Q: A glutamate stands out on one helix of this target, an integral membrane protein, as a charged residue among mostly hydrophobic neighbours. What do we know about binding near it?

Target: MAEKTTTKNPPNLGFLALQEVAWALGLTAMVINATSRGVDWIWIGLLAGWQVSIIWGFVKLRRAKTA

Starting binder: PSEEERKAEIEILTALKILKVVAIIVIEGLIEEVEEEEPEGPEAAAKKELTIELLTILKILQEISIVIIDELIEVVEAELNN

Structure prediction before any mutation:
């Protein structure tokens, strides 16, 4: 019924939204881990790299809508 | 794209913007907690400074994402109002 994301393929908005939610959960996990083991540089790097990938996706979506 | 599809896009983009604003608040809170740490020695002090820099980069990435999302919302809104 809620098939809005599938009807927007090839637009990547649904996929980007899912990735951002998953990213937010990753941030939450990093914060929880940091309270017991301190800030883990690997976690920060992974979240930053993943966010760059998601940003690239948004850039491509913006280009498609403004072309 | 139909008018309903454009409205759905705006709703999704707006929700994502809110999610990223919340992420910024969380990151800023973590930066503040790290800033309050009292490092023991120069090695710990350097690690603290680097940690703050990396968290700041992560925050800036959120801010960049929000700018792009705002531009997308404006594009879709312009299409909807024409």
């Amino acid at each position: 019924m809620a098939e809005k994301t599938t009807t927007k393929n090839p637009p990547n908005l649904g996929f980007l939204a899912l990735q951002e939610v998953a990213w937010a959960l990753g941030l939450t996990a990093m914060v929880i881990n940091a309270t017991s083991r301190g800030v883990d540089w690997i976690w920060i790097g992974l979240l930053a790299g993943w966010q760059v990938s998601i940003i690239w996706g948004f850039v491509k979506l913006r280009r498609a809508k403004t072309a | 794209p139909s008018e309903e599809e454009r409205k759905a896009e705006i709703e999704i983009l707006t929700a994502l913007k809110i999610l990223k604003v919340v992420a910024i608040i969380v990151i800023e809170g973590l930066i503040e907690e790290v800033e309050e740490e009292e490092p023991e020695g120069p090695e710990a002090a350097a690690k603290k400074e680097l940690t703050i820099e990396l968290l700041t980069i992560l925050k800036i990435l959120q801010e960049i994402s929000i700018v792009i999302i705002d531009e997308l919302i404006e594009v879709v809104e312009a299409e909807l109002n024409n």

A: The 82-residue minibinder lays two helices against that surface. Every structure and outcome here is computed by a prediction model, not measured.

Q: Is the binder's Ile69→Asp variant worth pursuing?

A: No, it is predicted to bind worse. Ile69, on the second helix, packs against target Phe58, which aspartate only grazes. A short, charged side chain probably suits that ring poorly.

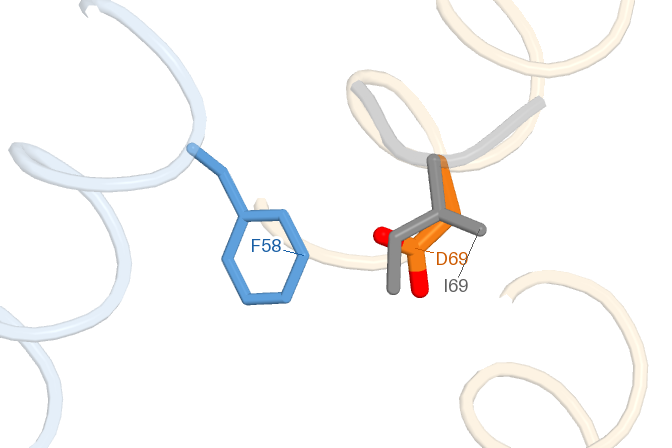
Ile69→Asp beside target Phe58, with the old side chain gray, the new one orange and target residues blue. The close-ups each come from a single predicted structure, whose polar contacts are dashed; some don't hold up in repeat predictions, and the text doesn't count them.

Q: How would binding shift with Ile68→Leu?

A: It would probably strengthen. The side chain trades target Phe58 for Val59, and binder Val75 gains contact with target Lys65 and Thr66. Leucine branches farther from the backbone, which may seat this end of the helix better. This candidate becomes the current lead.

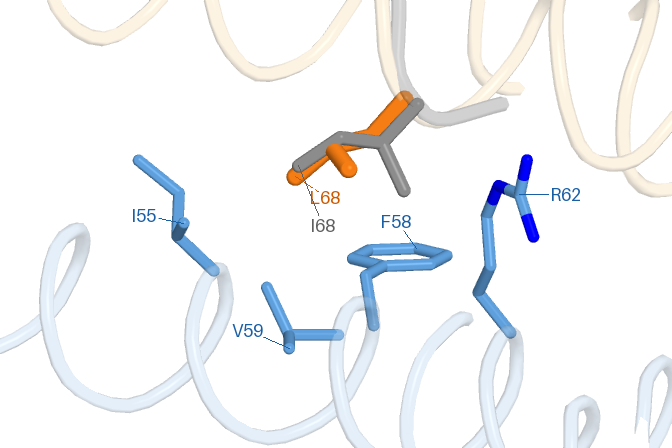
Ile68→Leu with target Ile55, Phe58, Val59 and Arg62.

Q: Do Leu13→Tyr and Leu72→Ile together compromise recognition?

A: Yes, predicted recognition suffers badly. On the first helix, Tyr13 keeps the contact with the target's own Leu13 and adds Phe58 and Leu61. Ile72 loses those same two, keeping only target Arg62. The tyrosine may be a poor stand-in, but neither replacement can be blamed alone.

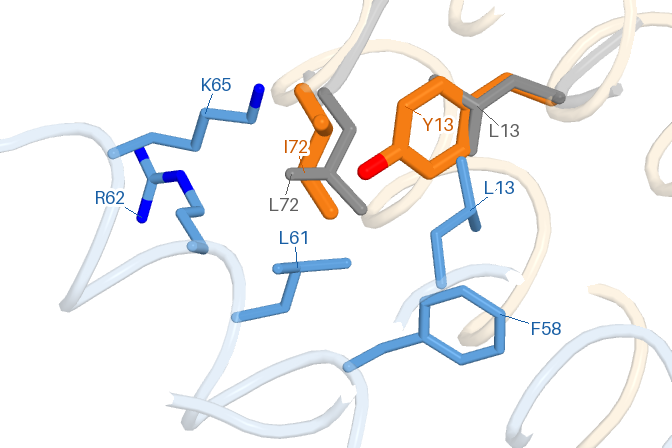
Leu13→Tyr and Leu72→Ile with target Leu13, Phe58, Leu61, Arg62 and Lys65.

Q: Suppose someone swapped in Leu61→Lys. Would that be an upgrade?

A: No, a large predicted downgrade. Binder Leu61 nestles among target Ala48, Gln51, Val52 and Ile55. With lysine, the model finds no reliable arrangement, plausibly because burying a charge in this mostly nonpolar patch is costly.

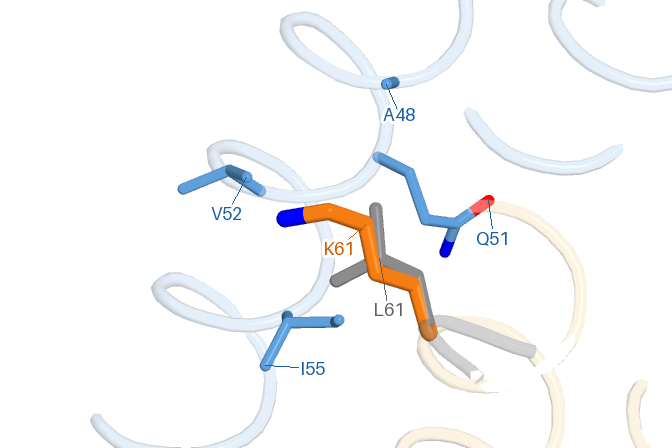
Leu61→Lys with target Ala48, Gln51, Val52 and Ile55.

Q: What happens to binding with Ile69→Val?

A: It likely goes down. Valine, like aspartate, hardly reaches target Phe58, and binder Lys20 and Ser65 lose their hydrogen bonds to target Gln51. Being hydrophobic seems insufficient here without isoleucine's length.

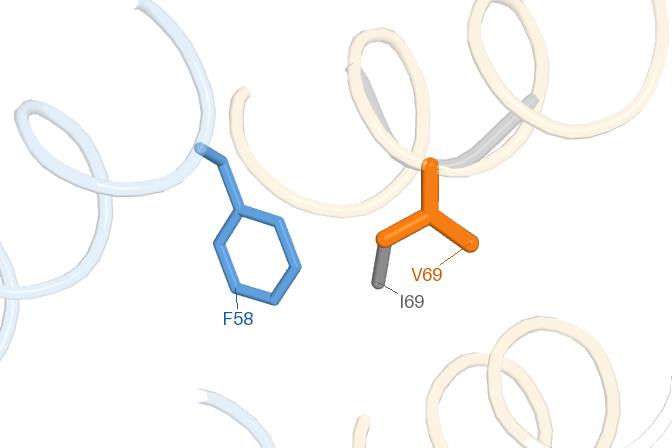
Ile69→Val beside target Phe58.

Q: Is Lys20→Ala worth pursuing?

A: No, it is predicted to bind far worse. Binder Lys20 forms a salt bridge with that conspicuous glutamate, target Glu20, and a hydrogen bond with Gln51. Alanine makes no lasting contact, so a polar anchor appears to be lost.

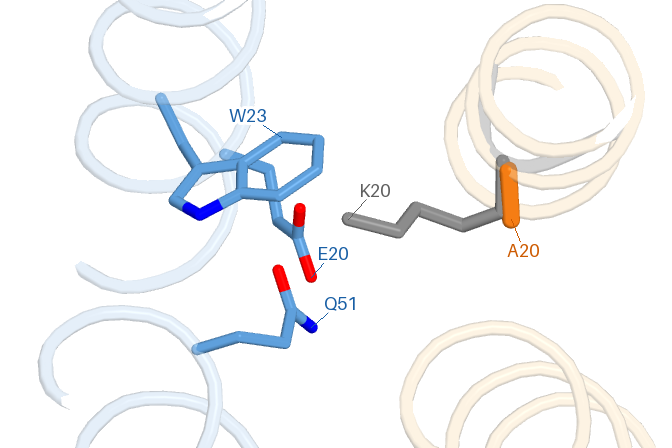
Lys20→Ala with target Glu20, Trp23 and Gln51.

Q: How would binding shift with Ala23→Pro?

A: It would likely weaken sharply. Ala23 only brushes target Trp23 and Leu27. Proline packs against Trp23, but binder Leu19 loses target Ala24, and binder Leu30 loses target Val31. Proline lacks a backbone amide hydrogen and may distort the first helix.

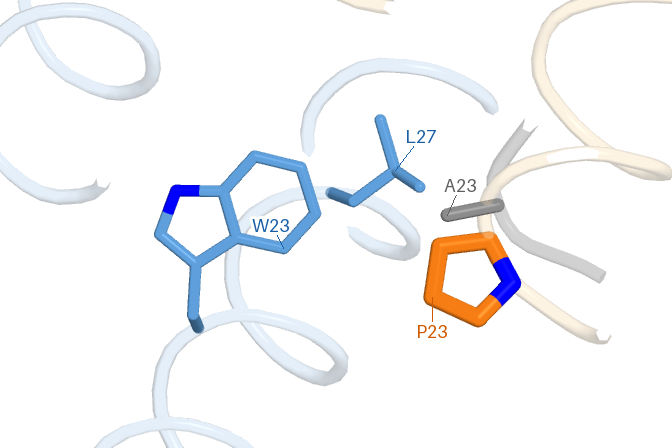
Ala23→Pro with target Trp23 and Leu27.

Q: Does Leu54→Tyr compromise recognition?

A: Yes, predicted recognition declines. Both side chains rest on target Trp41 and Ile44, so the contacts do not explain the drop.

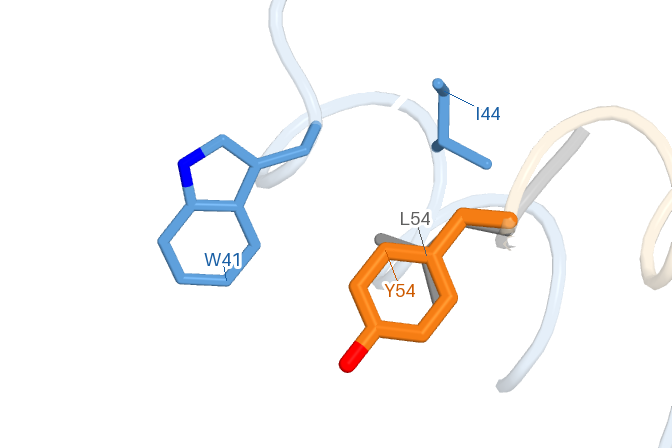
Leu54→Tyr with target Trp41 and Ile44.

Q: Would Ala23→Val with Leu55→Met be an upgrade?

A: No, a predicted downgrade. Val23 packs more fully on target Trp23 and Leu27, and Met55 keeps leucine's contact with target Ile44. However, binder Val26 loses target Leu27, and binder Ser65 loses its bond to Gln51. Either replacement could be shifting the helices.

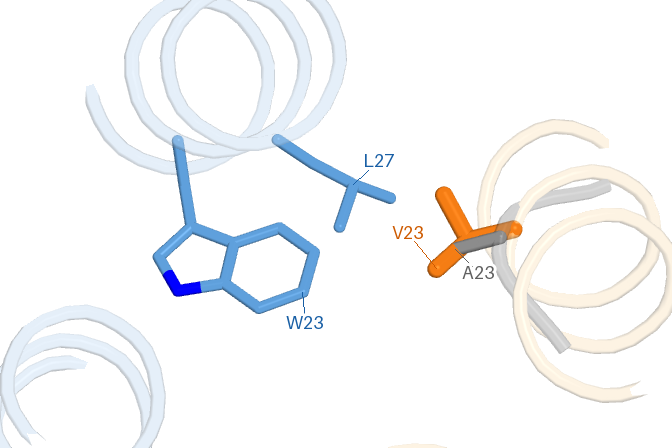
Ala23→Val with target Trp23 and Leu27.

Q: What happens to binding with Leu19→Trp?

A: It likely falls steeply. Leu19, on the first helix, lies against target Glu20 and Ala24, while tryptophan keeps only Ala24. Its rigid rings may fit this surface poorly.

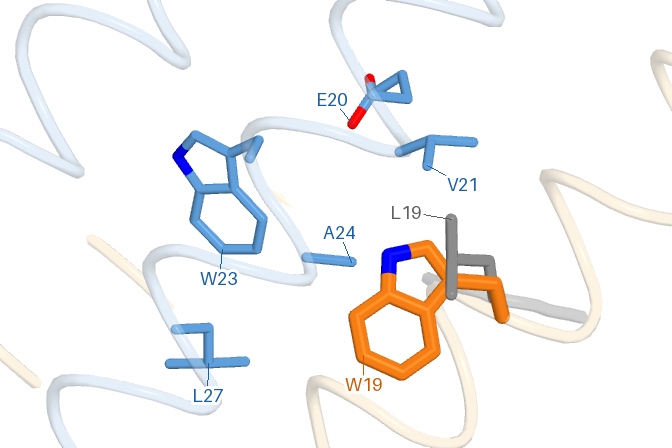
Leu19→Trp with target Glu20, Val21, Trp23, Ala24 and Leu27.

Q: Is Leu19→Tyr worth pursuing?

A: No, it is predicted to bind worse, though the loss is smaller than with tryptophan. Again only target Ala24 remains, and binder Lys20 also stops packing against target Glu20. Leucine's shape seems to fit better than either aromatic.

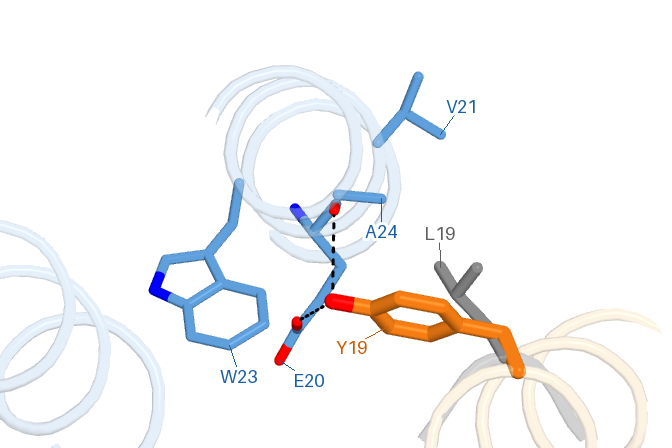
Leu19→Tyr with target Glu20, Val21, Trp23 and Ala24.

Q: How would binding shift with Lys47→Tyr and Thr51→Ile?

A: It would probably strengthen. In the current lead, Lys47 merely skims target Trp41. Tyrosine packs on it and hydrogen-bonds to the backbone of target Val39 and Trp41. Ile51 retains threonine's contact with Val39, in a target loop, and adds Trp41 and Ile44. Both plausibly suit this hydrophobic corner, so the credit cannot be divided. The pair joins Leu68 in the current lead.

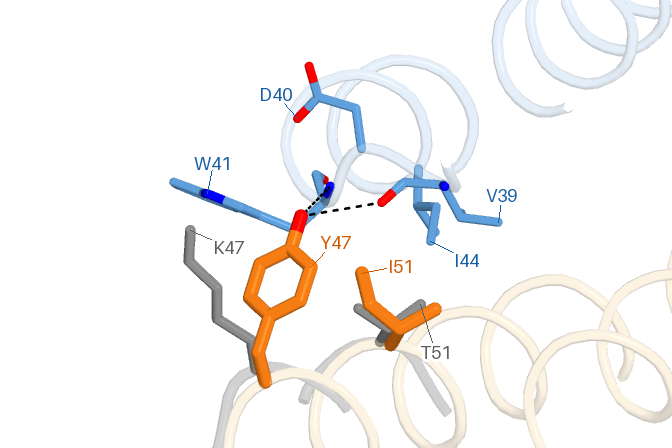
Lys47→Tyr and Thr51→Ile with target Val39, Asp40, Trp41 and Ile44.

Q: Do Leu19→Ile and Leu55→Phe compromise recognition?

A: Yes, predicted recognition worsens. Phe55 extends beyond target Ile44 to Met30 and Val39, but Ile19 loses target Glu20 and scarcely meets Val21 and Ala24, all of which leucine covers. That fits a preference for Leu19, although the pair leaves the cause open.

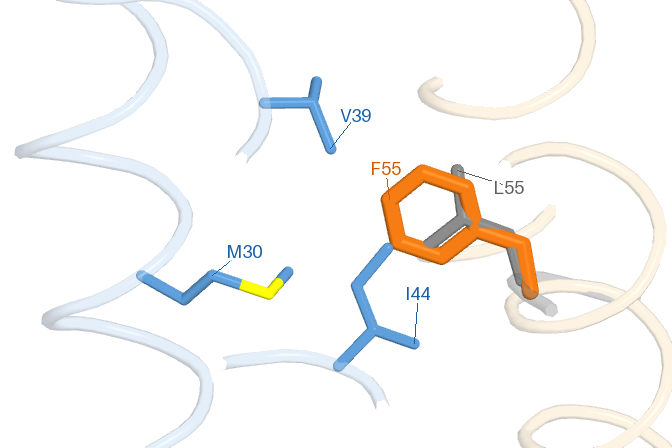
Leu55→Phe with target Met30, Val39 and Ile44.

Q: Would Leu50→Val be an upgrade?

A: No, a predicted downgrade. Leu50 has only a glancing contact with target Trp41, and valine has no stable one. Binder Tyr47 also loses its bond to the Trp41 backbone, so leucine may help position its neighbour.

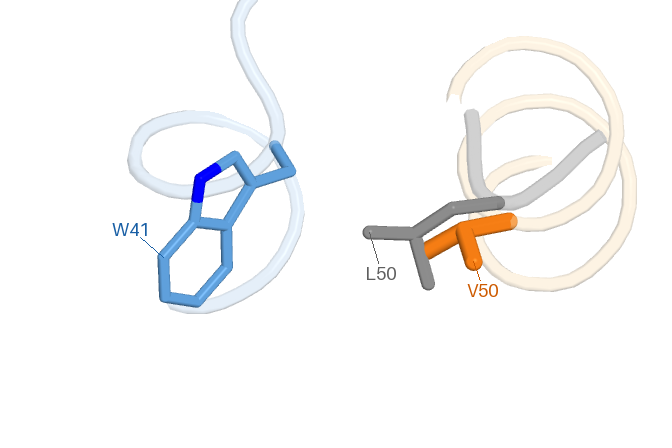
Leu50→Val beside target Trp41.

Q: What happens to binding with Glu9→Thr and Leu72→Glu?

A: It likely drops a long way. Thr9 still touches target Leu13 but gives up the salt bridge to target Lys65. Glu72 takes over that bridge while abandoning target Phe58, Leu61 and Arg62, and binder Glu71 loses its bridge to Arg62. The new ion pair apparently cannot make up for the combined losses.

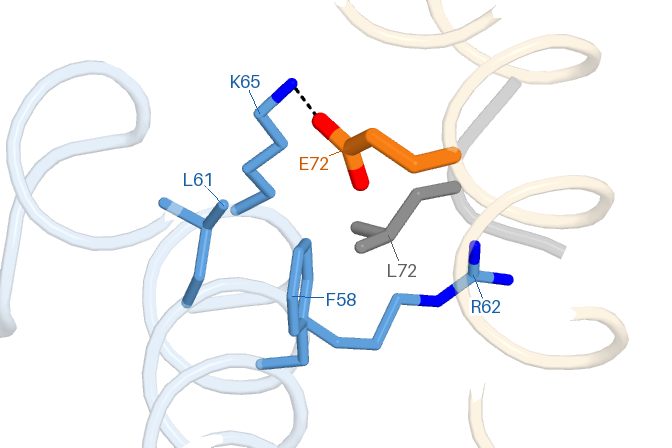
Leu72→Glu with target Phe58, Leu61, Arg62 and Lys65.

Q: Is Leu68→Met worth pursuing?

A: Not for binding, which is predicted to stay about the same. Leu68 now touches target Phe58, Val59 and Arg62, and flexible, nonpolar methionine covers the same three. The current lead keeps leucine.

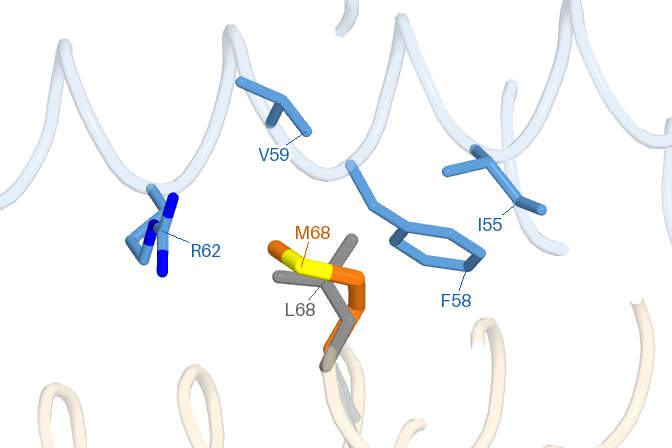
Leu68→Met with target Ile55, Phe58, Val59 and Arg62.

Q: How would binding shift with Val75→Ile?

A: It would probably strengthen. Near the end of the second helix, Val75 touches only target Lys65 in the current lead. Isoleucine also reaches Thr66, its extra carbon presumably bridging the gap. This replacement is kept.

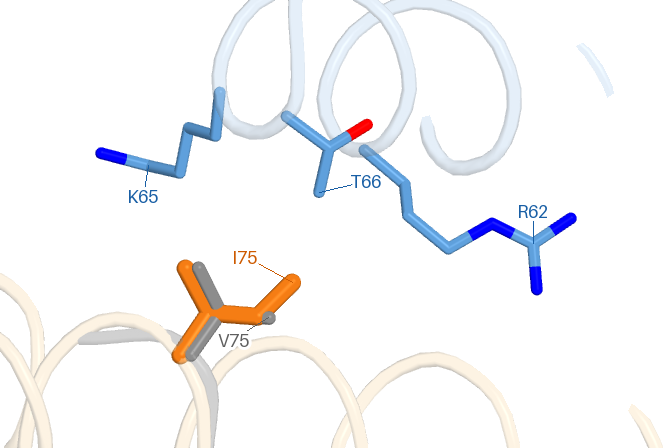
Val75→Ile with target Arg62, Lys65 and Thr66.

Q: Which candidate comes out best overall?

A: The one combining Lys47→Tyr, Thr51→Ile, Ile68→Leu and Val75→Ile. It is predicted to bind far better than the starting design, and its interface is modelled with confidence.

Final binder: PSEEERKAEIEILTALKILKVVAIIVIEGLIEEVEEEEPEGPEAAAYKELIIELLTILKILQEISIVLIDELIEIVEAELNN

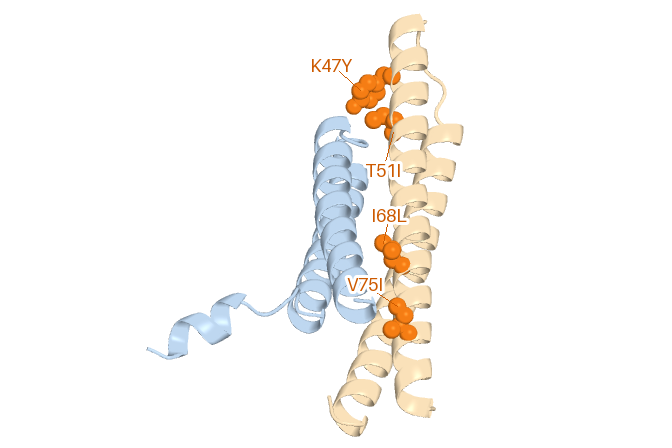
The final complex, with the target pale blue, the binder pale orange and side chains that differ from the start as orange spheres.

Q: What does this target want from a binder?

A: The predictions favor a long hydrophobic face with well-placed polar anchors. On the first helix, they favor Lys20 pairing with target Glu20 and Gln51, with Leu19 beside it. On the second, they favor Tyr47 and Ile51 together at target Val39 and Trp41, supported by Leu50 and Leu54, and Leu61 against target Ala48, Val52 and Ile55.

Around target Phe58, they favor leucine or methionine at binder position 68, isoleucine at 69 and probably leucine at 72, with Ile75 reaching target Lys65 and Thr66. They disfavor charge at binder positions 61 and 69, shorter side chains at 20, 50 and 69, the aromatics tried at 19 and 54, and proline at 23.